User: An aspartate sits beside an isoleucine on a loop of my target, the transcobalamin-like C-terminal domain-containing protein from Cellulomonas sp. KH9. How does this 64-residue minibinder meet it?

Target: MSVHLRSDGDLSALEVLEKSGIDYAVQGEGANAFVTGVAGYAPADDEFWALYVDGVASTVGAGSVSVEVGATIEWRLEAIE

Starting binder: GEPLENFEIRVRRVREVDGEKVPDPNDIVKRAYTVSELRKVLEEIREMKEKSGDDYIIEIFALQ

Modelled complex:
């Protein structure tokens, strides 16, 4: 399952998700924010919501990822390996 | 802003054939123009998964 967004401003990836209106859940705040649900789906214990920006997997949390206007953001439900 | 909310939802059924997972080559494409419509579309897909027992590839695009 994946959700594809496009930024309309200089925002964090979390702010883009918030502005989309799509249901989401988050644990923690600011730079420590961790997305725990997208589009009403909470991952199983062996899954997580991975963040991709312009096709590149983020190594930092959504609250710490800044994007520019027109950036393509993908939330992808992935297995923990 | 000025654009209406606009979502495209692409759904592809994944079947098992002789123990292999085989994605259906045909996408089912749905549109939603509000968040409320998006929720309804996702509920329909959840019901389809529940009834069929199949896996589904689901992609949601927020169009602008």
């Amino acid at each position: 399952m994946s959700v594809h967004l496009r930024s309309d401003g200089d925002l964090s990836a979390l702010e883009v998700l918030e502005k989309s209106g799509i249901d989401y859940a988050v644990q923690g705040e600011g730079a420590n924010a961790f997305v725990t649900g997208v589009a009403g789906y909470a991952p199983a214990d062996d899954e997580f919501w991975a963040l991709y920006v312009d096709g590149v997997a983020s190594t930092v949390g959504a609250g710490s990822v800044s994007v520019e206007v027109g950036a393509t953001i993908e939330w992808r439900l992935e297995a923990i390996e | 802003g000025e654009p209406l909310e606009n979502f495209e939802i692409r759904v592809r059924r994944v079947r098992e054939v002789d123990g292999e997972k085989v994605p259906d080559p045909n996408d089912i494409v749905k549109r939603a123009y509000t968040v409320s419509e998006l929720r309804k579309v996702l509920e329909e897909i959840r019901e389809m998964k529940e009834k069929s027992g199949d896996d589904y590839i689901i992609e949601i695009f927020a169009l602008q």

Reply: Target Asp23 forms a salt bridge with Arg39 on the binder's first helix, while the binder's fourth strand pairs with the target strand around Ser2 and His4. Every structure and effect on binding here is computed, not measured.

User: Binder Ile58, on that fourth strand, shares a backbone hydrogen bond with target Ser2. Does Ile58→Pro weaken the interaction?

Reply: No, it is predicted to tighten, making this mutant the incumbent, the design that further substitutions build on. Proline keeps the bond and adds packing against target Met1, which probably explains the gain.

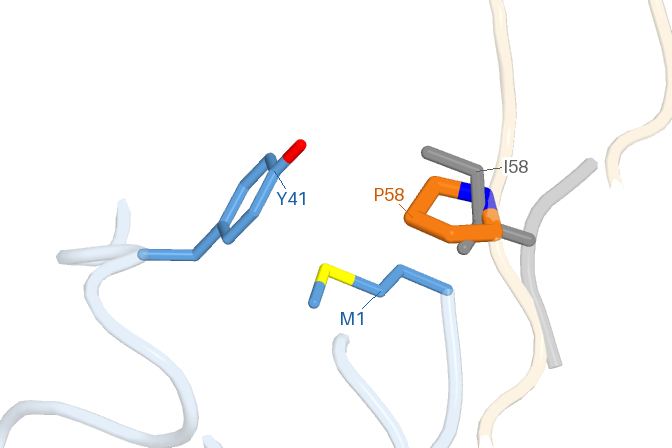
Ile58→Pro, old side chain gray and new orange, with target Met1 and Tyr41 in blue. Only one of the repeated predictions is pictured each time, with dashes for its possible hydrogen bonds; the description keeps to bonds found in a majority of the models.

User: If we replace that proline beside target Met1 through Pro58→Asp, should we expect improvement?

Reply: No, expect a steep decline, with no reliable bound arrangement. A carboxylate probably suits the nonpolar methionine poorly.

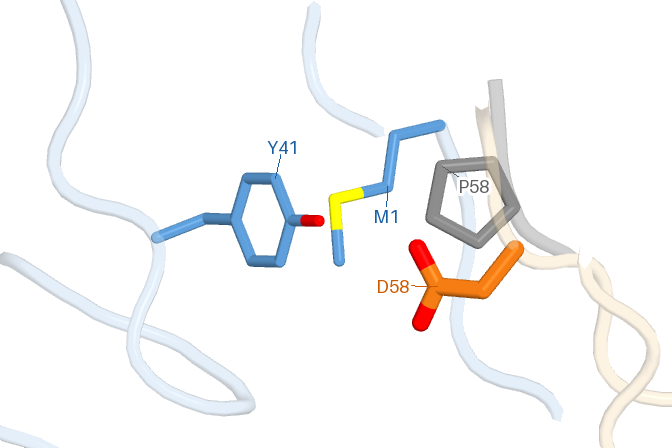
Pro58→Asp overlaid on the earlier pose, with target Met1 and Tyr41.

User: Phe7, on the binder's first strand, rests against target Ile22. Is Phe7→His better, worse or the same?

Reply: Far worse in the prediction, which cannot place the binder with confidence. Histidine may be too polar for this hydrophobic contact.

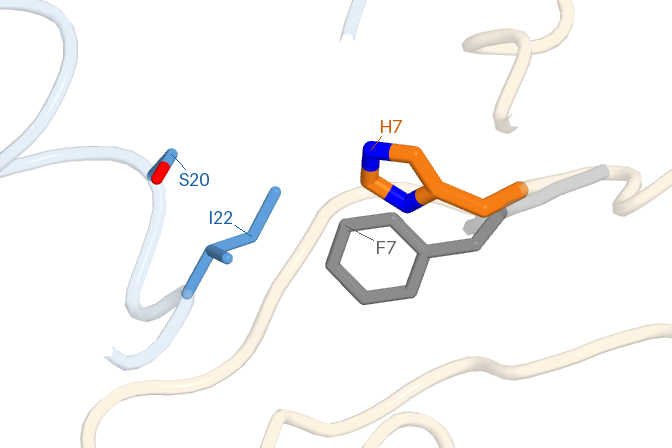
Phe7→His overlaid on the earlier pose, with target Ser20 and Ile22.

User: Binder loop residue Glu5 grazes target Ser20, and binder strand residue Phe61 lies against target His4. Would Glu5→Ala with Phe61→Leu be preferred?

Reply: No, the incumbent is predicted to bind far better, and the mutant's placement is uncertain. Losing aromatic packing may hurt, but the two effects cannot be separated.

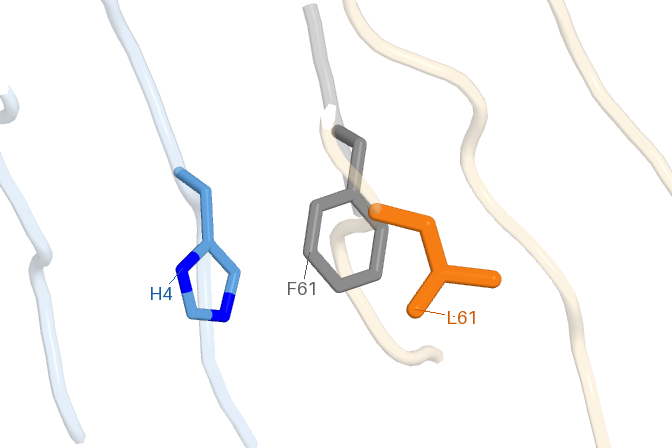
Phe61→Leu overlaid on the earlier pose, with target His4.

User: Leu42, on the binder's helix, contacts target Ala39. Does Leu42→Trp, with Glu5→Asp near target Ser20, weaken the interaction?

Reply: Yes, modelled binding weakens greatly, and no convincing complex emerges. Tryptophan may crowd the site, though either substitution could be responsible.

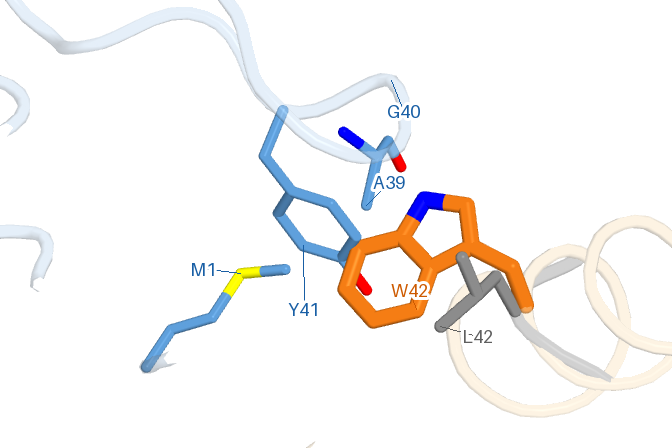
Leu42→Trp overlaid on the earlier pose, with target Met1, Ala39, Gly40 and Tyr41.

User: Binder Arg39 pairs with target Asp23. Should we expect Arg39→Phe to improve things?

Reply: No, expect a large decline, without a dependable pose. Phenylalanine cannot form the salt bridge, which is the likely cause.

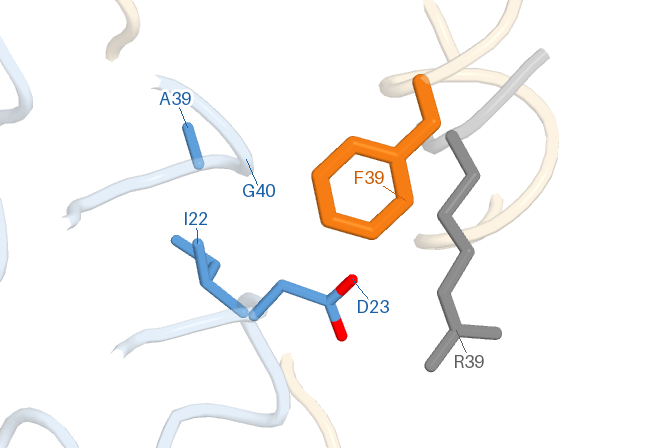
Arg39→Phe with target Ile22, Asp23, Ala39 and Gly40.

User: Binder Glu5 still only brushes target Ser20. Is Glu5→Lys better, worse or the same?

Reply: Far better, by prediction, and it joins Pro58 in the incumbent. The lysine hydrogen-bonds to the backbone of target Lys19. Its long side chain probably helps by offering a donor to a carbonyl, which glutamate cannot do.

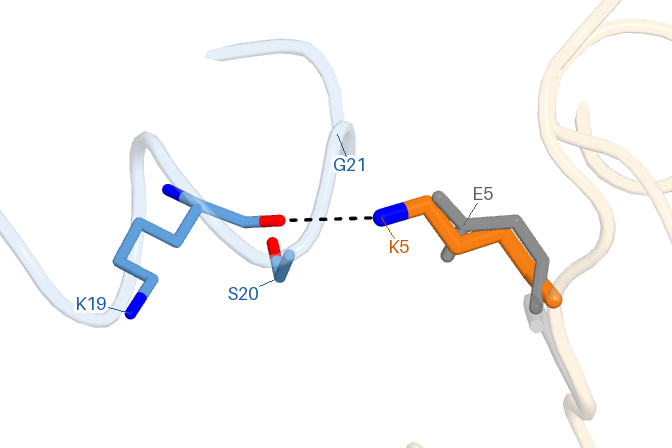
Glu5→Lys with target Lys19, Ser20 and Gly21.

User: Binder Pro58 touches target Met1 and bonds to Ser2. Would Pro58→Glu be preferred?

Reply: No, the incumbent is expected to bind better. Glutamate retains the backbone bond but loses the methionine packing, again suggesting that an acid fits poorly here.

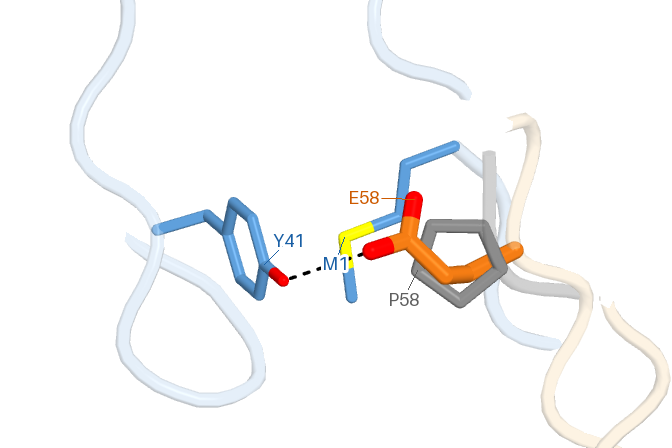
Pro58→Glu with target Met1 and Tyr41.

User: On the binder's helix, Leu38 now just skims target Ile22, while Arg39 bridges to target Asp23. Does Leu38→Lys with Arg39→Phe weaken the interaction?

Reply: Yes, predicted binding falls sharply, leaving no trustworthy pose. Arg39→Phe is already unfavorable alone, so the lysine's share is unknown.

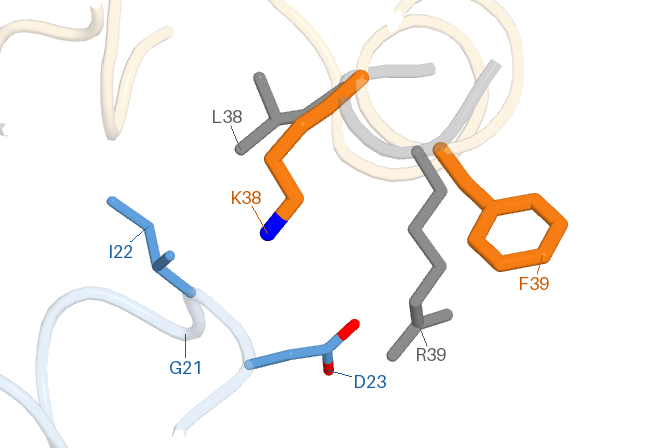
Leu38→Lys and Arg39→Phe overlaid on the earlier pose, with target Gly21, Ile22 and Asp23.

User: If we introduce Arg39→Tyr at that same salt bridge, should the binder improve?

Reply: No, expect a decline. Tyrosine hydrogen-bonds to the side chain and backbone of target Asp23 and packs against target Asp23 and Ala39, but binder Leu42 loses its contact with that alanine. The new contacts apparently cannot repay the lost charge pairing and packing.

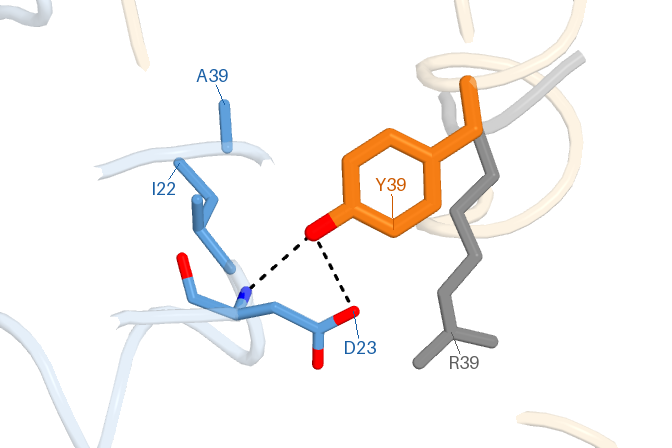
Arg39→Tyr with target Ile22, Asp23 and Ala39.

User: Binder Ala62, on the fourth strand, pairs backbones with target His4. Is Ala62→Gly better, worse or the same?

Reply: Much worse, as modelled, with the binding geometry unresolved. Glycine's flexibility may loosen the pairing strand.

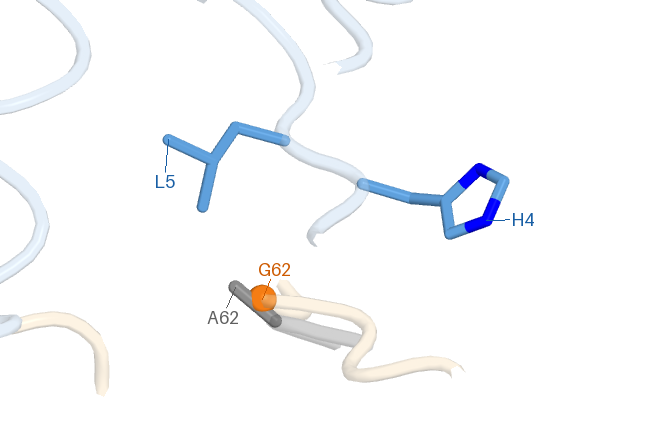
Ala62→Gly with target His4 and Leu5.

User: Binder Leu38 lightly touches target Ile22, and binder Phe61 leans on target His4. Would Leu38→Trp with Phe61→Ile be preferred?

Reply: No, the prediction strongly favors the incumbent and gives the mutant no clear placement. Added bulk, the lost phenyl ring or both could be responsible.

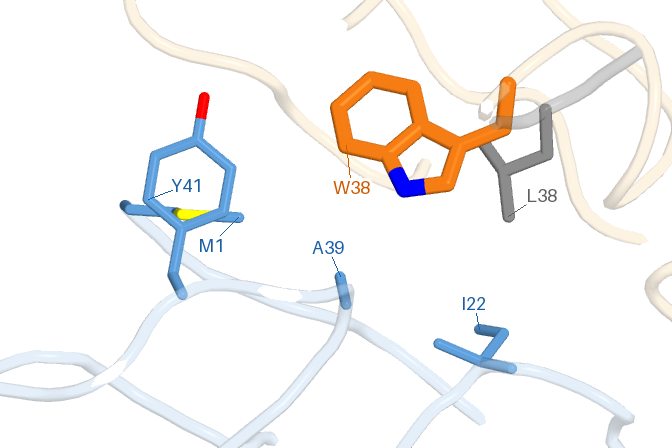
Leu38→Trp overlaid on the earlier pose, with target Met1, Ile22, Ala39 and Tyr41.

User: Binder Ile60, mid-strand, pairs backbones with target Ser2 and His4 and packs against Val3. Does Ile60→Asp, with Leu42→Phe at the contact with target Ala39, weaken the interaction?

Reply: Yes, the computed loss is severe, and no credible complex appears. Burying a charge in the strand pairing is plausibly costly, though phenylalanine may contribute.

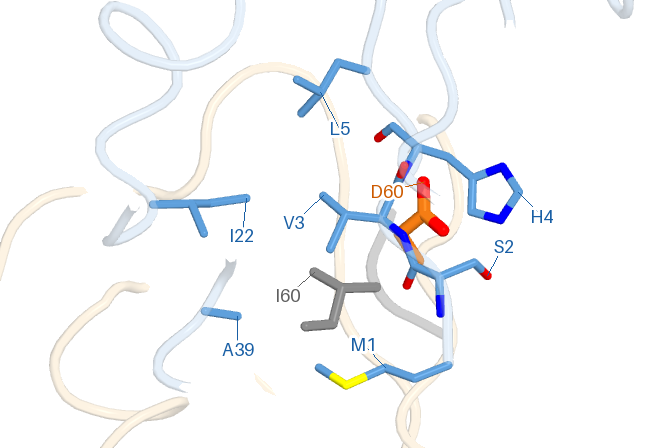
Ile60→Asp overlaid on the earlier pose, with target residues including Ser2, Val3 and His4.

User: Binder Glu59 scarcely reaches target Ser2 and His4, and binder Ala62 bonds to that histidine's backbone. Should we expect improvement from Glu59→Asp with Ala62→Leu?

Reply: Yes, improvement is expected, and both enter the incumbent. Aspartate hydrogen-bonds to the backbone and side chain of target Ser2. Leucine keeps the strand bond and adds packing against target Leu5 and Ser20. The shorter acid and larger hydrophobic group both seem to fit, but neither can take sole credit.

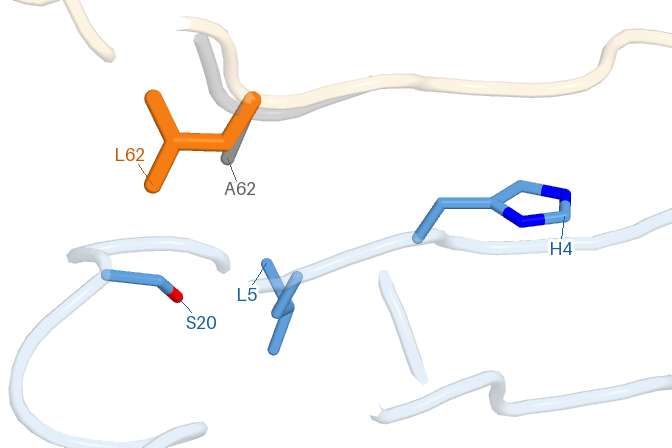
Ala62→Leu with target His4, Leu5 and Ser20.

User: Binder Arg39 still pairs with target Asp23. In this incumbent, is Arg39→Phe better, worse or the same?

Reply: Worse, according to the prediction. The ring now settles against target Asp23 and Ala39, but the salt bridge disappears, as does binder Leu42's contact with that alanine. Aromatic packing again seems a poor replacement for charge.

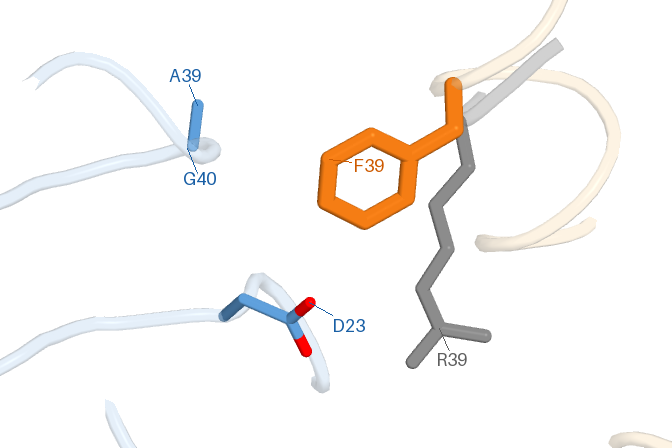
Arg39→Phe with target Asp23, Ala39 and Gly40.

User: Arg46, further along the binder's helix, grazes target Ala39 and Tyr41. Would Arg46→Tyr be preferred?

Reply: No, predicted binding is about equal, so the incumbent stays. Tyrosine finds no lasting contact, and binder Leu42 loses touch with target Ala39. The contacts do not explain why that loss is tolerated.

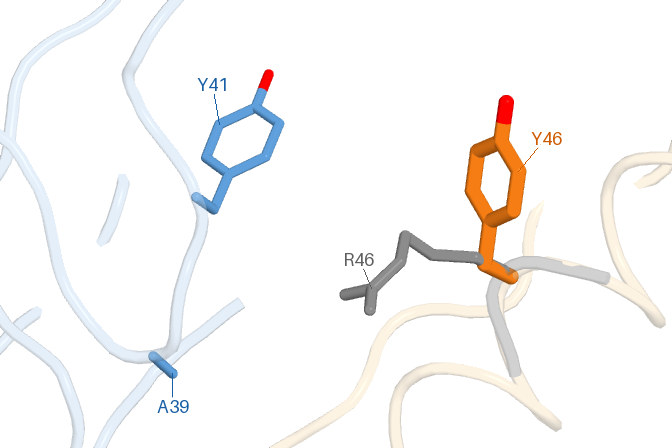
Arg46→Tyr with target Ala39 and Tyr41.

User: Binder Lys5 and Asp59 hydrogen-bond to target Lys19 and Ser2, respectively. Does Lys5→Asn with Asp59→Tyr weaken the interaction?

Reply: Yes, it is predicted to weaken greatly. Asparagine merely brushes target Ser20, and tyrosine hardly meets target Ser2. The missing hydrogen bonds probably outweigh new packing between binder Gln64 and target Arg6, though each substitution's share is unclear.

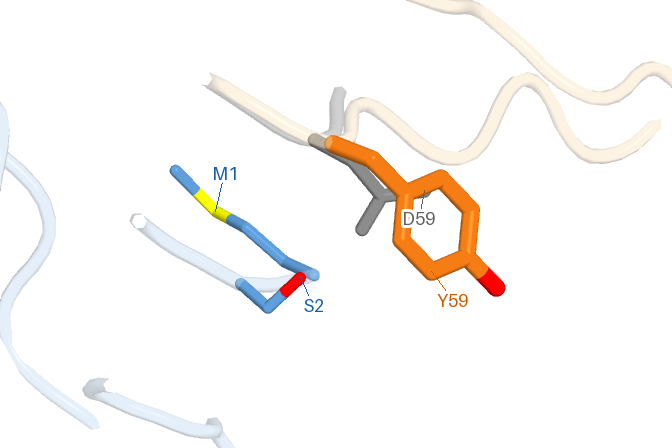
Asp59→Tyr with target Met1 and Ser2.

User: Binder Leu42 sits against target Ala39. If we introduce Leu42→Ile, should the binder improve?

Reply: No, expect no meaningful change, and leucine stays. Isoleucine preserves the contact, probably because it is similar in size and chemistry. Binder Arg46 gains a hydrogen bond to the backbone of target Gly40, and binder Pro58 meets target Tyr41, without evident benefit.

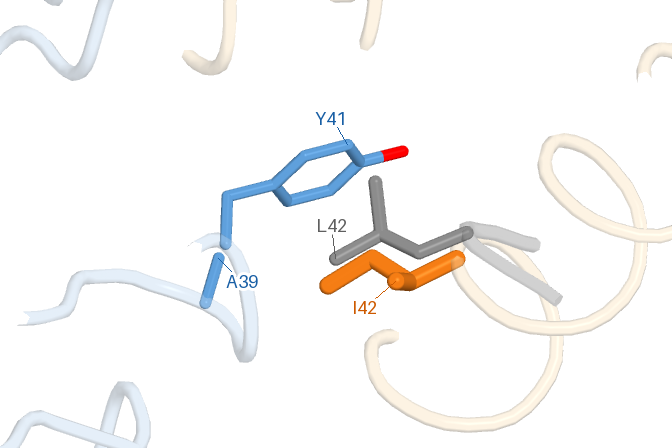
Leu42→Ile with target Ala39 and Tyr41.

User: Val35, on the binder's helix, packs against target Gly21. Is Val35→Lys better, worse or the same?

Reply: Worse, as computed, although lysine forms a salt bridge with target Asp23. That aspartate already has a partner in the incumbent, so another may be worth less than the lost packing.

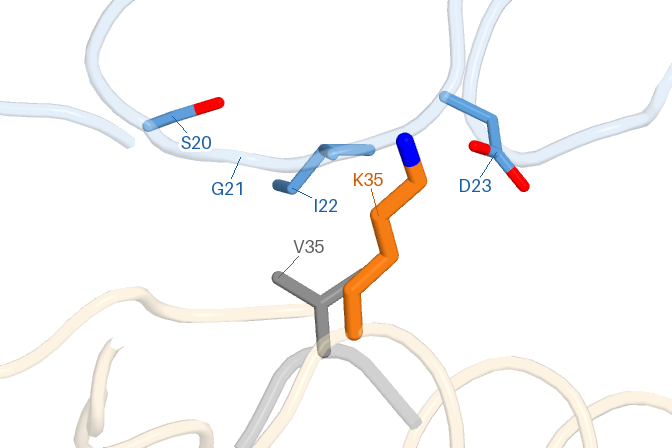
Val35→Lys with target Ser20, Gly21, Ile22 and Asp23.

User: Which design is best overall, and what does this target want?

Reply: The best carries Glu5→Lys, Ile58→Pro, Glu59→Asp and Ala62→Leu. It is predicted to bind far better than the starting binder, with a confidently modelled interface.

Final binder: GEPLKNFEIRVRRVREVDGEKVPDPNDIVKRAYTVSELRKVLEEIREMKEKSGDDYIPDIFLLQ

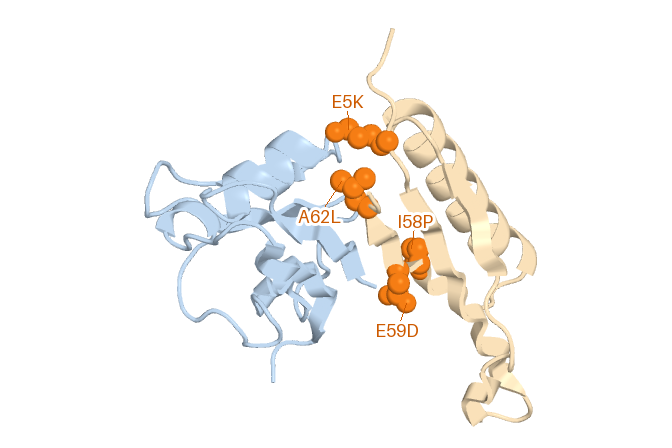
The final complex, target pale blue and binder pale orange, with side chains that differ from the start as orange spheres.

The predictions favor a binder strand that pairs with target Ser2 and His4 and adds nonpolar packing: binder Pro58 against target Met1, Ile60 against target Val3, Phe61 against target His4, and Leu62 against target Leu5. Binder Asp59 supplies a short hydrogen-bonding side chain. Support for these side chains at positions 59 to 62 comes from paired substitutions, so it is less certain.

Elsewhere, they favor a long donor, binder Lys5, reaching the backbone of target Lys19, and a positive charge, binder Arg39, facing target Asp23. Hydrophobic binder residues Phe7, Val35 and Leu42 cover target Ile22, Gly21 and Ala39, respectively, with isoleucine serving about equally at 42.

In the binder, the predictions argue against acids at 58, aromatics at 39, histidine at 7, lysine at 35 and glycine at 62. More tentatively, they disfavor an acid at 60 and bulky rings at 38 or 42.